Side-chain replacements in a minibinder designed against an ABM domain-containing protein from Lactobacillaceae

Target sequence: MLNQISYTSGSKGVLEPFLAKYPSRHLVMTMDAADQTRCTLFDLSGEKPIFSNPISFTTLQQNGLLTNFGPFIHLESYHLDADPEKVLLKHARQLLVDLTDQPGFNGGMLLRNQDRTGAIVMLTTWDNAGALSNWTESVPARVLKEFQAPGPQNTFYHQDYFVF

Starting binder sequence: DDEVLDAARAYAREEGLDPDDASVTIHNFSDYDWDVVIKLSFPGYALFVRRSKDDPDDIRPFALFRR

Predicted structure:
């Protein structure tokens, strides 16, 4: 299990030099699905960030080998109060275990953001966007929906990425 | 969708890439302005082509990544 991961976002031209500069790092270049001008570079080495302005995470649970990092990445971020967070974590831990048998699933991580929010992040990788959609519409995944509703104390967002 | 794939293959040829050398990934979406994204993966390159959800005739390349 990797102890930590990080990423940074920016233009392709700004991020590409990292690939040549850090050949010993497990770096994964991606393009944001919602905005083609924005790339996101993931560092999956389990080491301290090499980025100037990283988004950094502590790993709570991992399923699968990161060598199986698929062509499509889905990120969900949950900023919740402590009590609903405990309930979310219980569901998310079990869902991550159950994902082993989900068609098109390649690997996943349950993460805690190291920023002030301490948001819970579920990062999953897939054969394609259709495989992700099949899971998010499945009965088991429905338990997450109550934590995705907007509220004064809740911030939920998701992002998707095409791996280069 | 065959139309998007045909367009992707044509764009690959314009870039001097043989589309028969590519592996193909097809992404179907419901959450964005696109309904289909096709990645053609070549040795050293990846070409991305998409179709707009709002205009099915709007099929465009949107990234060519050199590895």
């Amino acid at each position: 299990m990797l102890n930590q991961i990080s990423y940074t976002s920016g233009s392709k031209g700004v991020l590409e030099p990292f690939l040549a500069k850090y050949p010993s790092r497990h770096l994964v270049m991606t393009m944001d699905a919602a905005d083609q001008t924005r790339c996101t570079l993931f560092d999956l080495s389990g080491e301290k960030p090499i980025f100037s302005n990283p988004i950094s995470f502590t790993t709570l649970q991992q399923n699968g080998l990161l060598t199986n990092f698929g062509p499509f990445i889905h990120l969900e971020s949950y900023h919740l109060d402590a009590d609903p967070e405990k309930v979310l974590l219980k569901h998310a831990r079990q869902l991550l275990v159950d994902l082993t048998d989900q068609p098109g699933f390649n690997g996943g991580m349950l993460l805690r953001n190291q920023d002030r929010t301490g948001a819970i992040v579920m990062l999953t990788t897939w054969d394609n966007a259709g495989a992700l959609s099949n899971w998010t519409e499945s009965v088991p995944a429905r338990v997450l929906k109550e934590f995705q509703a907007p509220g004064p104390q809740n911030t939920f967002y998701h992002q998707d990425y095409f791996v280069f | 969708d065959d139309e998007v794939l045909d367009a992707a293959r044509a764009y690959a040829r314009e870039e001097g890439l043989d589309p028969d050398d590519a592996s193909v990934t097809i992404h179907n979406f419901s959450d964005y302005d696109w309904d289909v994204v096709i990645k053609l993966s070549f040795p050293g390159y990846a070409l991305f082509v998409r179709r707009s959800k709002d205009d099915p005739d709007d099929i465009r390349p949107f990234a060519l990544f050199r590895r």

All structures and effects described here were predicted by computation and assessed at the binding interface; none was measured.

The Y32L mutant was predicted to be severely damaging relative to the starting design. Tyr32, in a binder loop, had rested against target Ala33, Ala34 and Asp160 and formed a hydrogen bond with Asp160. With leucine, the binder could not be placed on the target with confidence. Leucine has neither a flat ring nor a hydroxyl, and this partly polar site probably suited a residue with both.

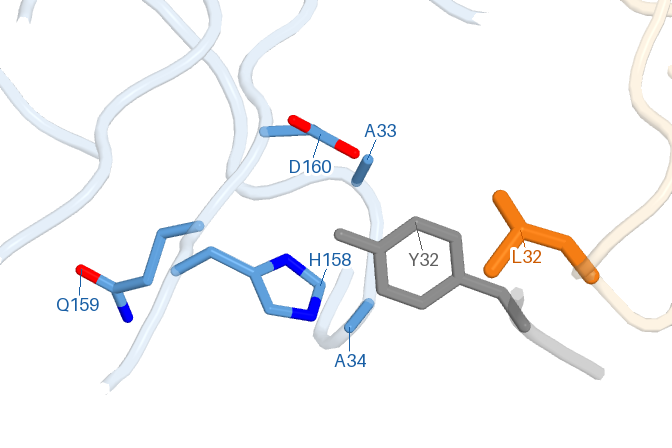
Y32L near target Ala33, Ala34, His158, Gln159 and Asp160, with the old side chain in gray, the new one in orange and target residues in blue. In every panel, a dashed line is a polar contact in that particular model; the text goes by what most predictions agree on, which may be fewer bonds.

For N28Y/V37I, the predicted effect was also severely damaging. Asn28, on the binder's first strand, had only grazed target Ala129, Gly130 and Ser133, while Val37, on its second strand, had packed against target Phe162. The mutant yielded no reliable model of the complex. Both replacements added bulk and might have crowded the interface, but their effects could not be separated.

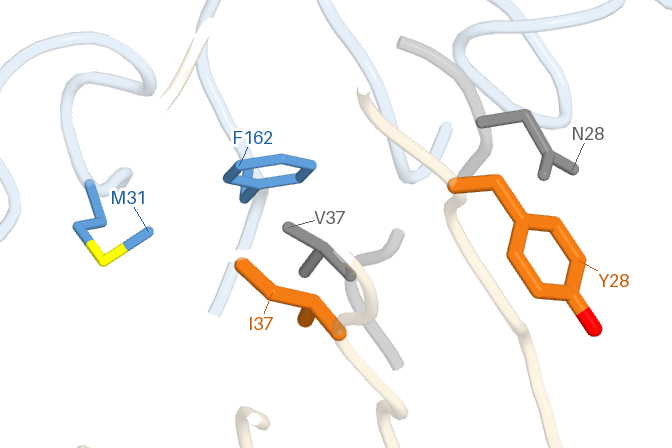
V37I and N28Y, shown with target Met31 and Phe162.

S30N/F62L was predicted to be highly advantageous and became the current lead. Binder position 30, in a loop, made no stable contact with the target as either serine or asparagine. On the fourth strand, Leu62 lay against target Met31 and Gln36, as Phe62 had. Elsewhere, binder Asn28 gained a hydrogen bond between its backbone and that of target Gly130, and binder Ala63 lost contact with target Met31. The binder may have settled into a better position, although neither replacement could be credited alone. Both were carried forward.

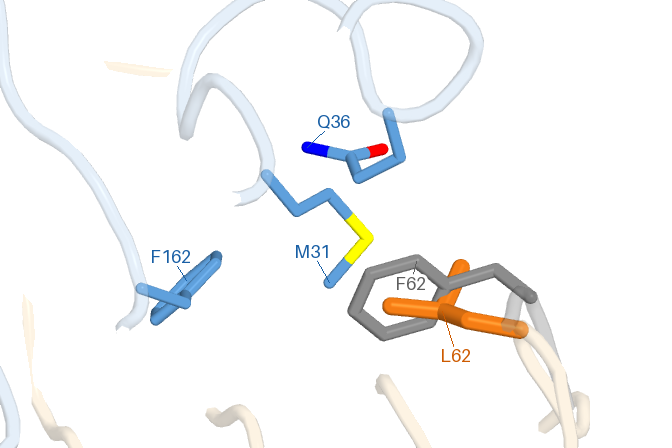
F62L beside target Met31, Gln36 and Phe162.

Y32L, introduced this time into the current lead, was again predicted to be severely damaging. Binder Tyr32 had retained its packing against target Ala33, Ala34 and Asp160 and its hydrogen bond to Asp160, and leucine once more left the binding mode uncertain. The need for tyrosine over leucine thus appeared to hold in both backgrounds.

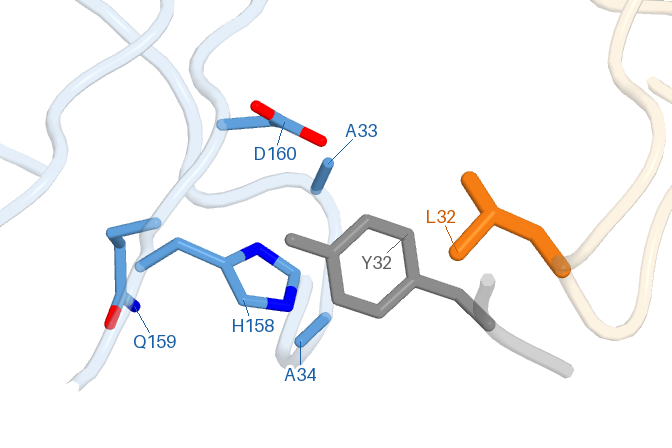
Y32L in the current lead, with target Ala33, Ala34, His158, Gln159 and Asp160.

The prediction for F65I was that it would be strongly damaging. Phe65, on the binder's fourth strand, had packed against Lys12 in a target helix and against the target's C-terminal Phe164. Isoleucine touched the same residues, and binder Lys39 even gained a hydrogen bond to the backbone of target Phe164. The contacts alone therefore did not account for the loss. A broad ring plausibly covered the lysine's hydrocarbon chain and the neighboring phenylalanine better than a branched side chain could.

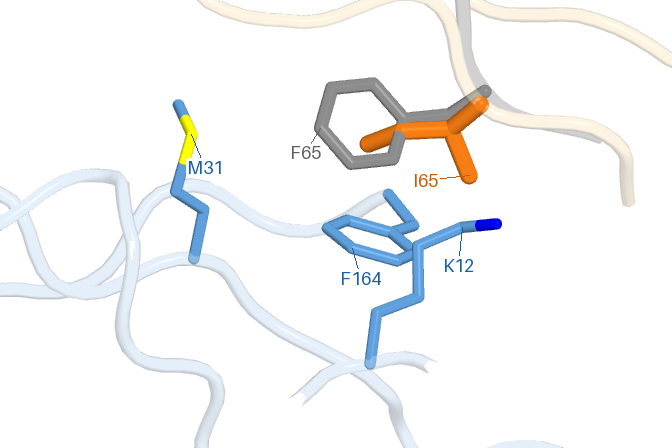
F65I among target Lys12, Met31 and Phe164.

I26H/R67W was predicted to be highly damaging. On the binder's first strand, position 26 only brushed target Asn128 before and after the replacement. At the binder's C terminus, tryptophan packed against target Phe164, which Arg67 had scarcely reached. However, binder Arg50 lost its hydrogen bond to target Gln36, and binder Asp31 came close to target Asp160, where the two negative charges would be expected to repel. The added aromatic contact evidently did not make up for the other changes.

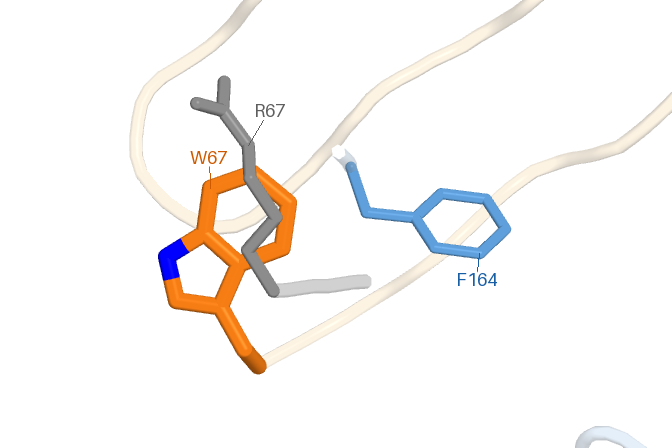
R67W next to target Phe164.

R50Q proved severely damaging in the prediction. Arg50, on the binder's third strand, had formed a hydrogen bond with Gln36 in a target loop, and glutamine kept a bond to the same partner. The contacts offered no explanation, though arginine's greater reach or positive charge may have mattered.

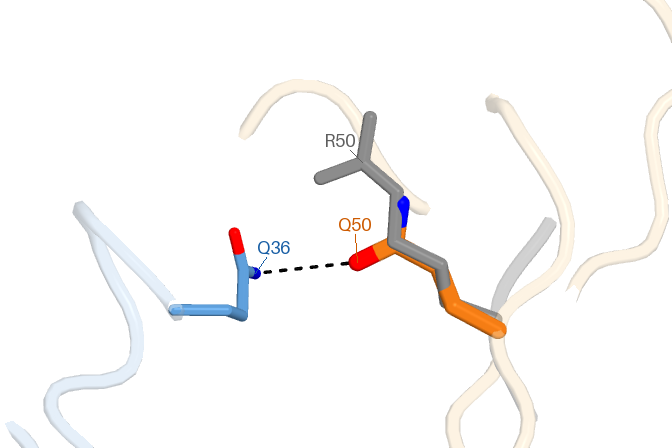
R50Q and target Gln36.

A strongly damaging effect was predicted for I26F/R67Y. Binder Phe26, like isoleucine, made only marginal contact with target Asn128, while binder Tyr67 packed against target Phe164 more closely than arginine had. As with I26H/R67W, the bond from binder Arg50 to target Gln36 disappeared and binder Asp31 approached target Asp160. The recurrence suggested a shared disturbance, without showing which position caused it.

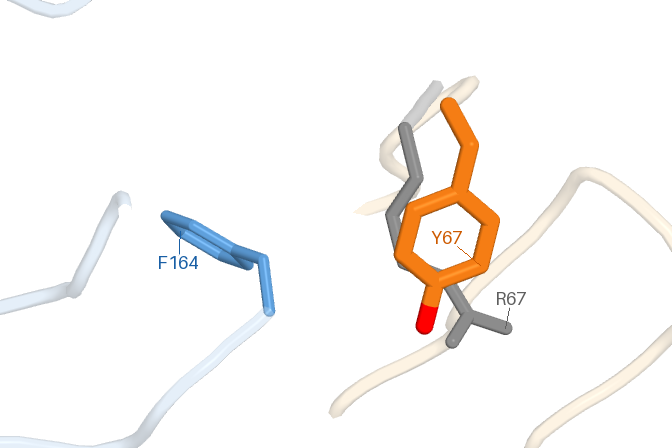
R67Y alongside target Phe164.

F29L/F48M was predicted to be damaging, though less dramatically. Phe29, on the binder's first strand, had lain against Ala129, Leu132 and Ser133 of a target helix; leucine kept Ala129 but exchanged the others for target Phe162. On the binder's third strand, Phe48 had spanned target Met31, Phe162 and Phe164, whereas methionine reached only the phenylalanines. Binder Trp34 gained packing against target Gln36, but the hydrogen bonds from binder Asn28, Trp34 and Arg50 to target Gly130, Ala33 and Gln36, respectively, were lost. Poorer filling of the hydrophobic patch around binder position 48 was a possible cause, but that replacement was not examined alone.

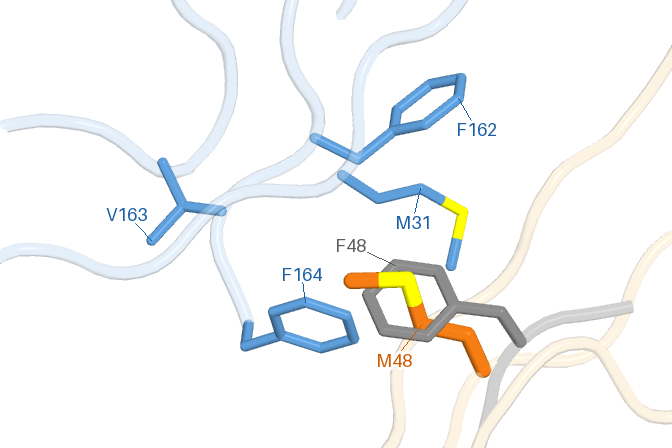
F48M with target Met31, Phe162, Val163 and Phe164.

F29A/R67Y was predicted to be tolerated, performing about as well as the current lead, and was not carried forward. Binder Ala29 gave up the ring's packing along the target helix and only grazed target Ala129. Binder Tyr67, unlike arginine, packed against target Phe164 and formed a hydrogen bond with its backbone. Either the ring at position 29 was dispensable or the new terminal contacts offset its loss. The result also pointed to position 26 as the likelier source of the damage in I26F/R67Y.

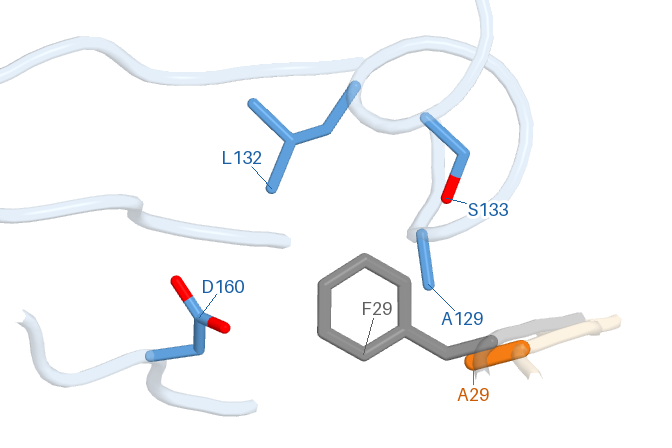
F29A facing target Ala129, Leu132, Ser133 and Asp160.

I26M on its own was predicted to be severely damaging. Methionine, like isoleucine, hardly touched target Asn128, yet binder Arg50 again lost its hydrogen bond to target Gln36. Direct contacts could not explain so large an effect. Isoleucine branches close to the backbone and favors strands, so it may have supported the binder's own sheet in a way that methionine, histidine and phenylalanine did not.

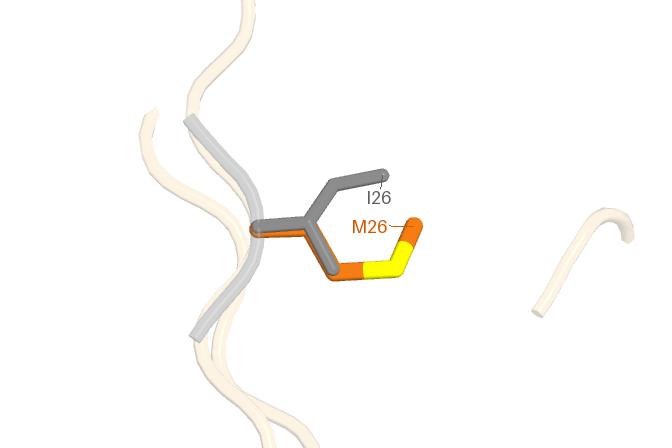
I26M, with no target residue near enough to be drawn.

With F65S, the predicted outcome was highly damaging. Binder Ser65 formed a hydrogen bond with target Lys12 in place of the ring's packing and still touched target Phe164, while binder Asp31 drew near the like charge of target Asp160. A small polar group was apparently a poor substitute for a large nonpolar surface, even when it found a bonding partner.

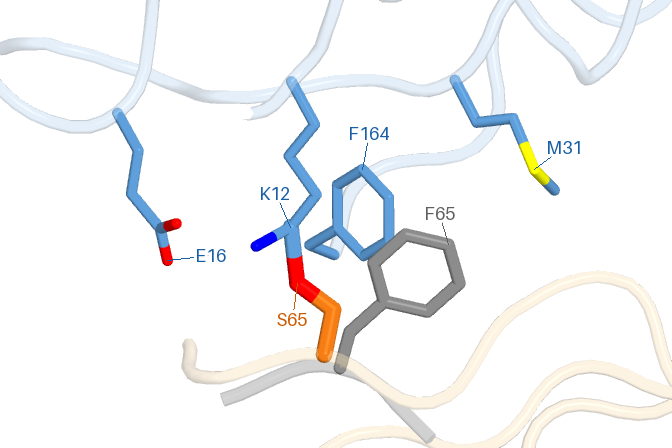
F65S amid target Lys12, Glu16, Met31 and Phe164.

W34Y was predicted to be moderately damaging. Trp34, in a binder loop, had formed a hydrogen bond with the backbone of target Ala33 and packed against target Phe162. Tyrosine preserved both interactions and added a hydrogen bond to target Gln36. However, binder Phe29 moved from target Leu132 and Ser133 to target Phe72 and Phe162, and binder Asn28 lost its backbone bond to target Gly130. The smaller ring may have satisfied its local partners at the cost of the fit along the target helix.

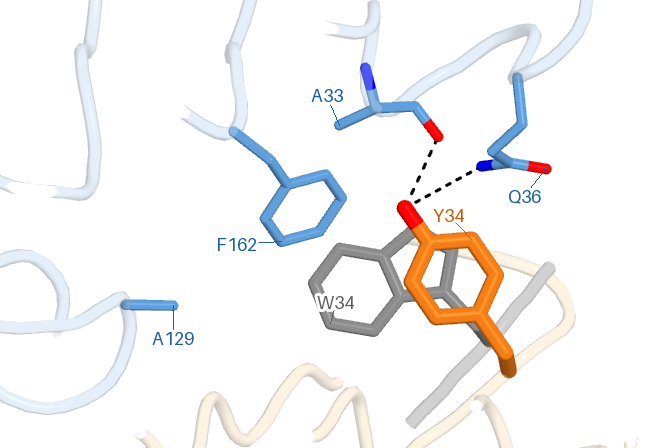
W34Y with target Ala33, Gln36, Ala129 and Phe162.

For W34D, the prediction was one of severe damage. Aspartate kept neither the bond to target Ala33 nor the packing against target Phe162, and had no lasting contact with the target. Its neighbors rearranged: binder Arg50 bonded to the backbone of target Ala33, while binder Tyr32 lost its packing on that residue. Binder Phe29 left target Leu132 and Ser133 for Phe162, and binder Asn30 settled against target Ser133. The order of tryptophan, tyrosine and aspartate suggested that the site preferred a large aromatic hydrogen-bond donor.

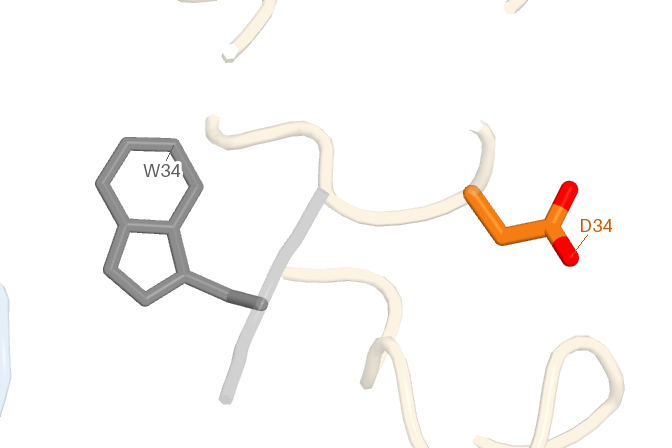
W34D, with the old binder superimposed on the new pose and no target residue within drawing range.

K39V was predicted to be strongly damaging. Lys39, on the binder's second strand, had formed a hydrogen bond with the backbone of target Val163, whereas valine, short and nonpolar, made no persistent contact. Binder Trp34 and Arg50 also lost their bonds to target Ala33 and Gln36, and binder Leu62 came away from target Met31. These wider losses suggested that the lysine helped hold the binder's sheet in position against the target.

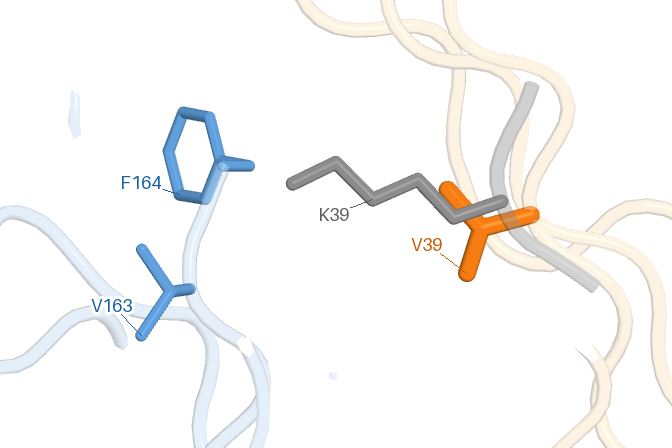
K39V opposite target Val163 and Phe164.

The F29A/Y32L mutant was predicted to be severely damaging. Binder Ala29 only skimmed target Ala129 and Ser133, where phenylalanine had packed. Binder Leu32 made only slight contact with target Ala33 and Asp160, without the tyrosine's hydrogen bond, and the bonds from binder Trp34 to target Ala33 and from binder Arg50 to target Gln36 were also lost. Since Y32L had been damaging alone and F29A had been tolerated alongside R67Y, removal of the tyrosine was probably the main cause.

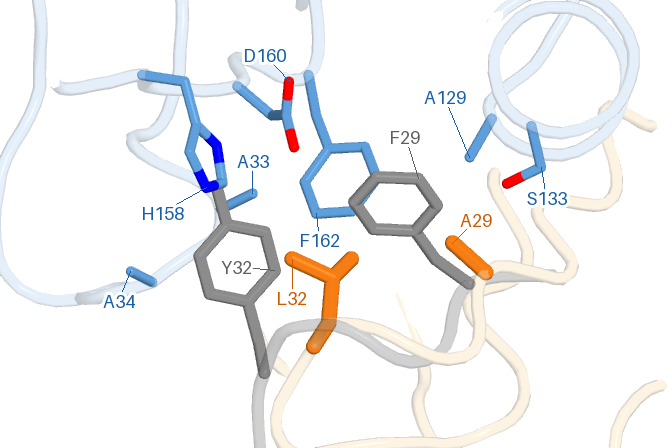
Y32L and F29A with target Ala33, Ala34, Ala129, Ser133, His158, Asp160 and Phe162.

A63I was predicted to be clearly advantageous and was carried forward, with S30N/F62L, as the current lead. Ala63, on the binder's fourth strand, had made no steady contact in the preceding lead. Isoleucine reached target Lys12, Met31 and Phe164. The larger hydrophobic side chain presumably filled vacant space beside the patch already covered by binder Phe48 and Phe65, and its branched shape was well suited to a strand.

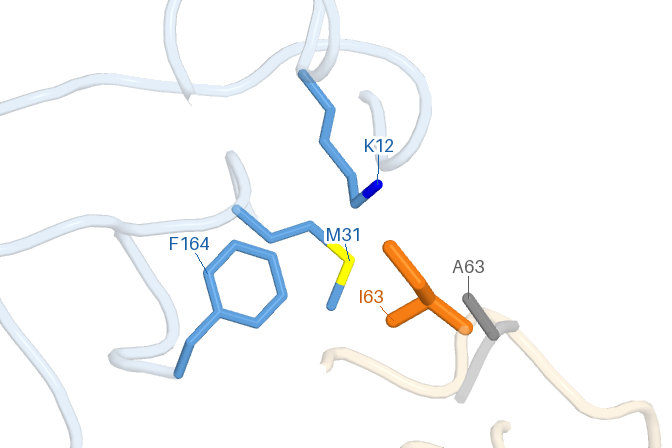
A63I among target Lys12, Met31 and Phe164.

N28H/F65A was predicted to be highly damaging relative to this lead. Binder His28 kept the bond to target Gly130, which involved only backbone atoms. Binder Phe65 had packed against target Lys12, Met29 and Phe164, but alanine retained only Phe164. Binder Ile63 also lost contact with target Phe164, and binder Thr25 with target Pro71. Loss of the ring was the likelier cause, given the isoleucine and serine mutants at position 65, although a contribution from the histidine could not be excluded.

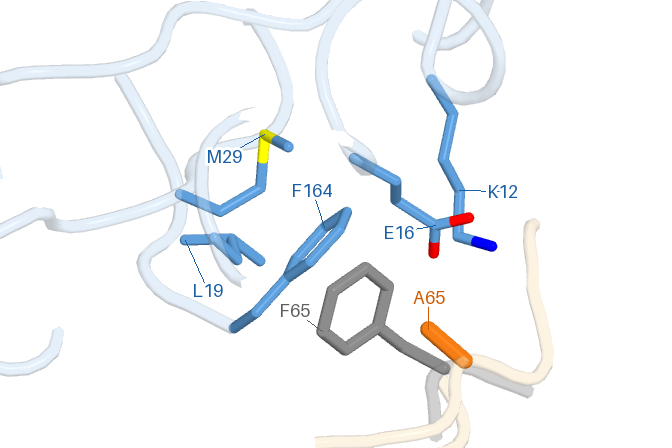
F65A with target Lys12, Glu16, Leu19, Met29 and Phe164.

A severely damaging result was predicted for I26Q/F65D. Binder Gln26, like isoleucine, remained at the fringe of target Asn128. Binder Asp65 still touched target Lys12 and Phe164 and formed a salt bridge with the lysine, but it lost target Met29 and sat near the negative charge of target Glu16. Binder Thr25 and His27 drew away from target Pro71, and binder Ile63 from target Met31. Repulsion and reduced packing may have outweighed the salt bridge, but replacing Ile26 could also have been responsible.

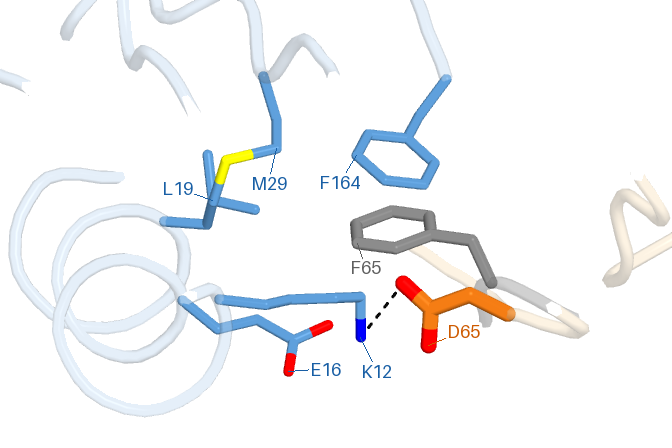
F65D with target Lys12, Glu16, Leu19, Met29 and Phe164.

The best design overall carried S30N/F62L/A63I. It was predicted to be far superior to the starting design, and its interface was modelled with confidence.

Final binder sequence: DDEVLDAARAYAREEGLDPDDASVTIHNFNDYDWDVVIKLSFPGYALFVRRSKDDPDDIRPLILFRR

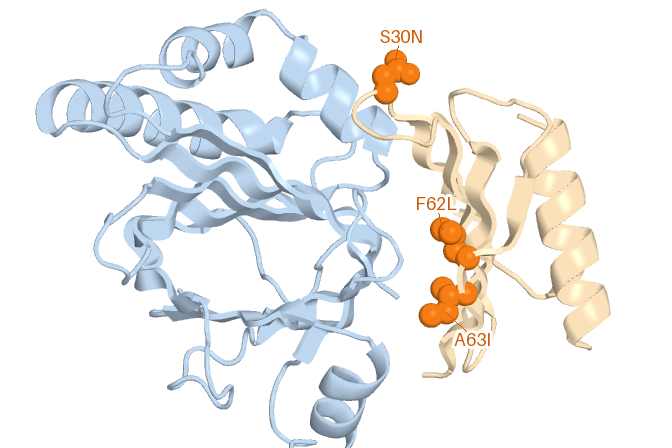
The final complex, with the target in pale blue, the binder in pale orange and side chains that differ from the start as orange spheres.

Taken together, the predictions favored hydrophobic coverage of the target surface formed by Met29, Met31, Phe162, Phe164 and the chain of Lys12. On the binder, this meant an aromatic ring at position 65 and a branched hydrophobic residue at 63, along with Val37, Phe48 and Leu62, which were never varied singly. Around that patch, they favored aromatic hydrogen-bond donors, with binder Tyr32 at target Asp160 and binder Trp34 at target Ala33, and long basic side chains, with binder Lys39 at target Val163 and binder Arg50 at target Gln36. Binder His27, which was never replaced, and the backbone of Asn28 engaged the target helix at Ala129 and Gly130, while positions 29 and 67 appeared more permissive.

The predictions disfavored replacing binder Ile26, despite its slight contact with the target, and exchanging the rings at binder positions 32, 34 and 65 for smaller or charged groups. Acidic binder residues close to target Glu16 or Asp160 also accompanied several damaging results. An added hydrogen bond or salt bridge was not enough to improve a mutant when packing was lost with it.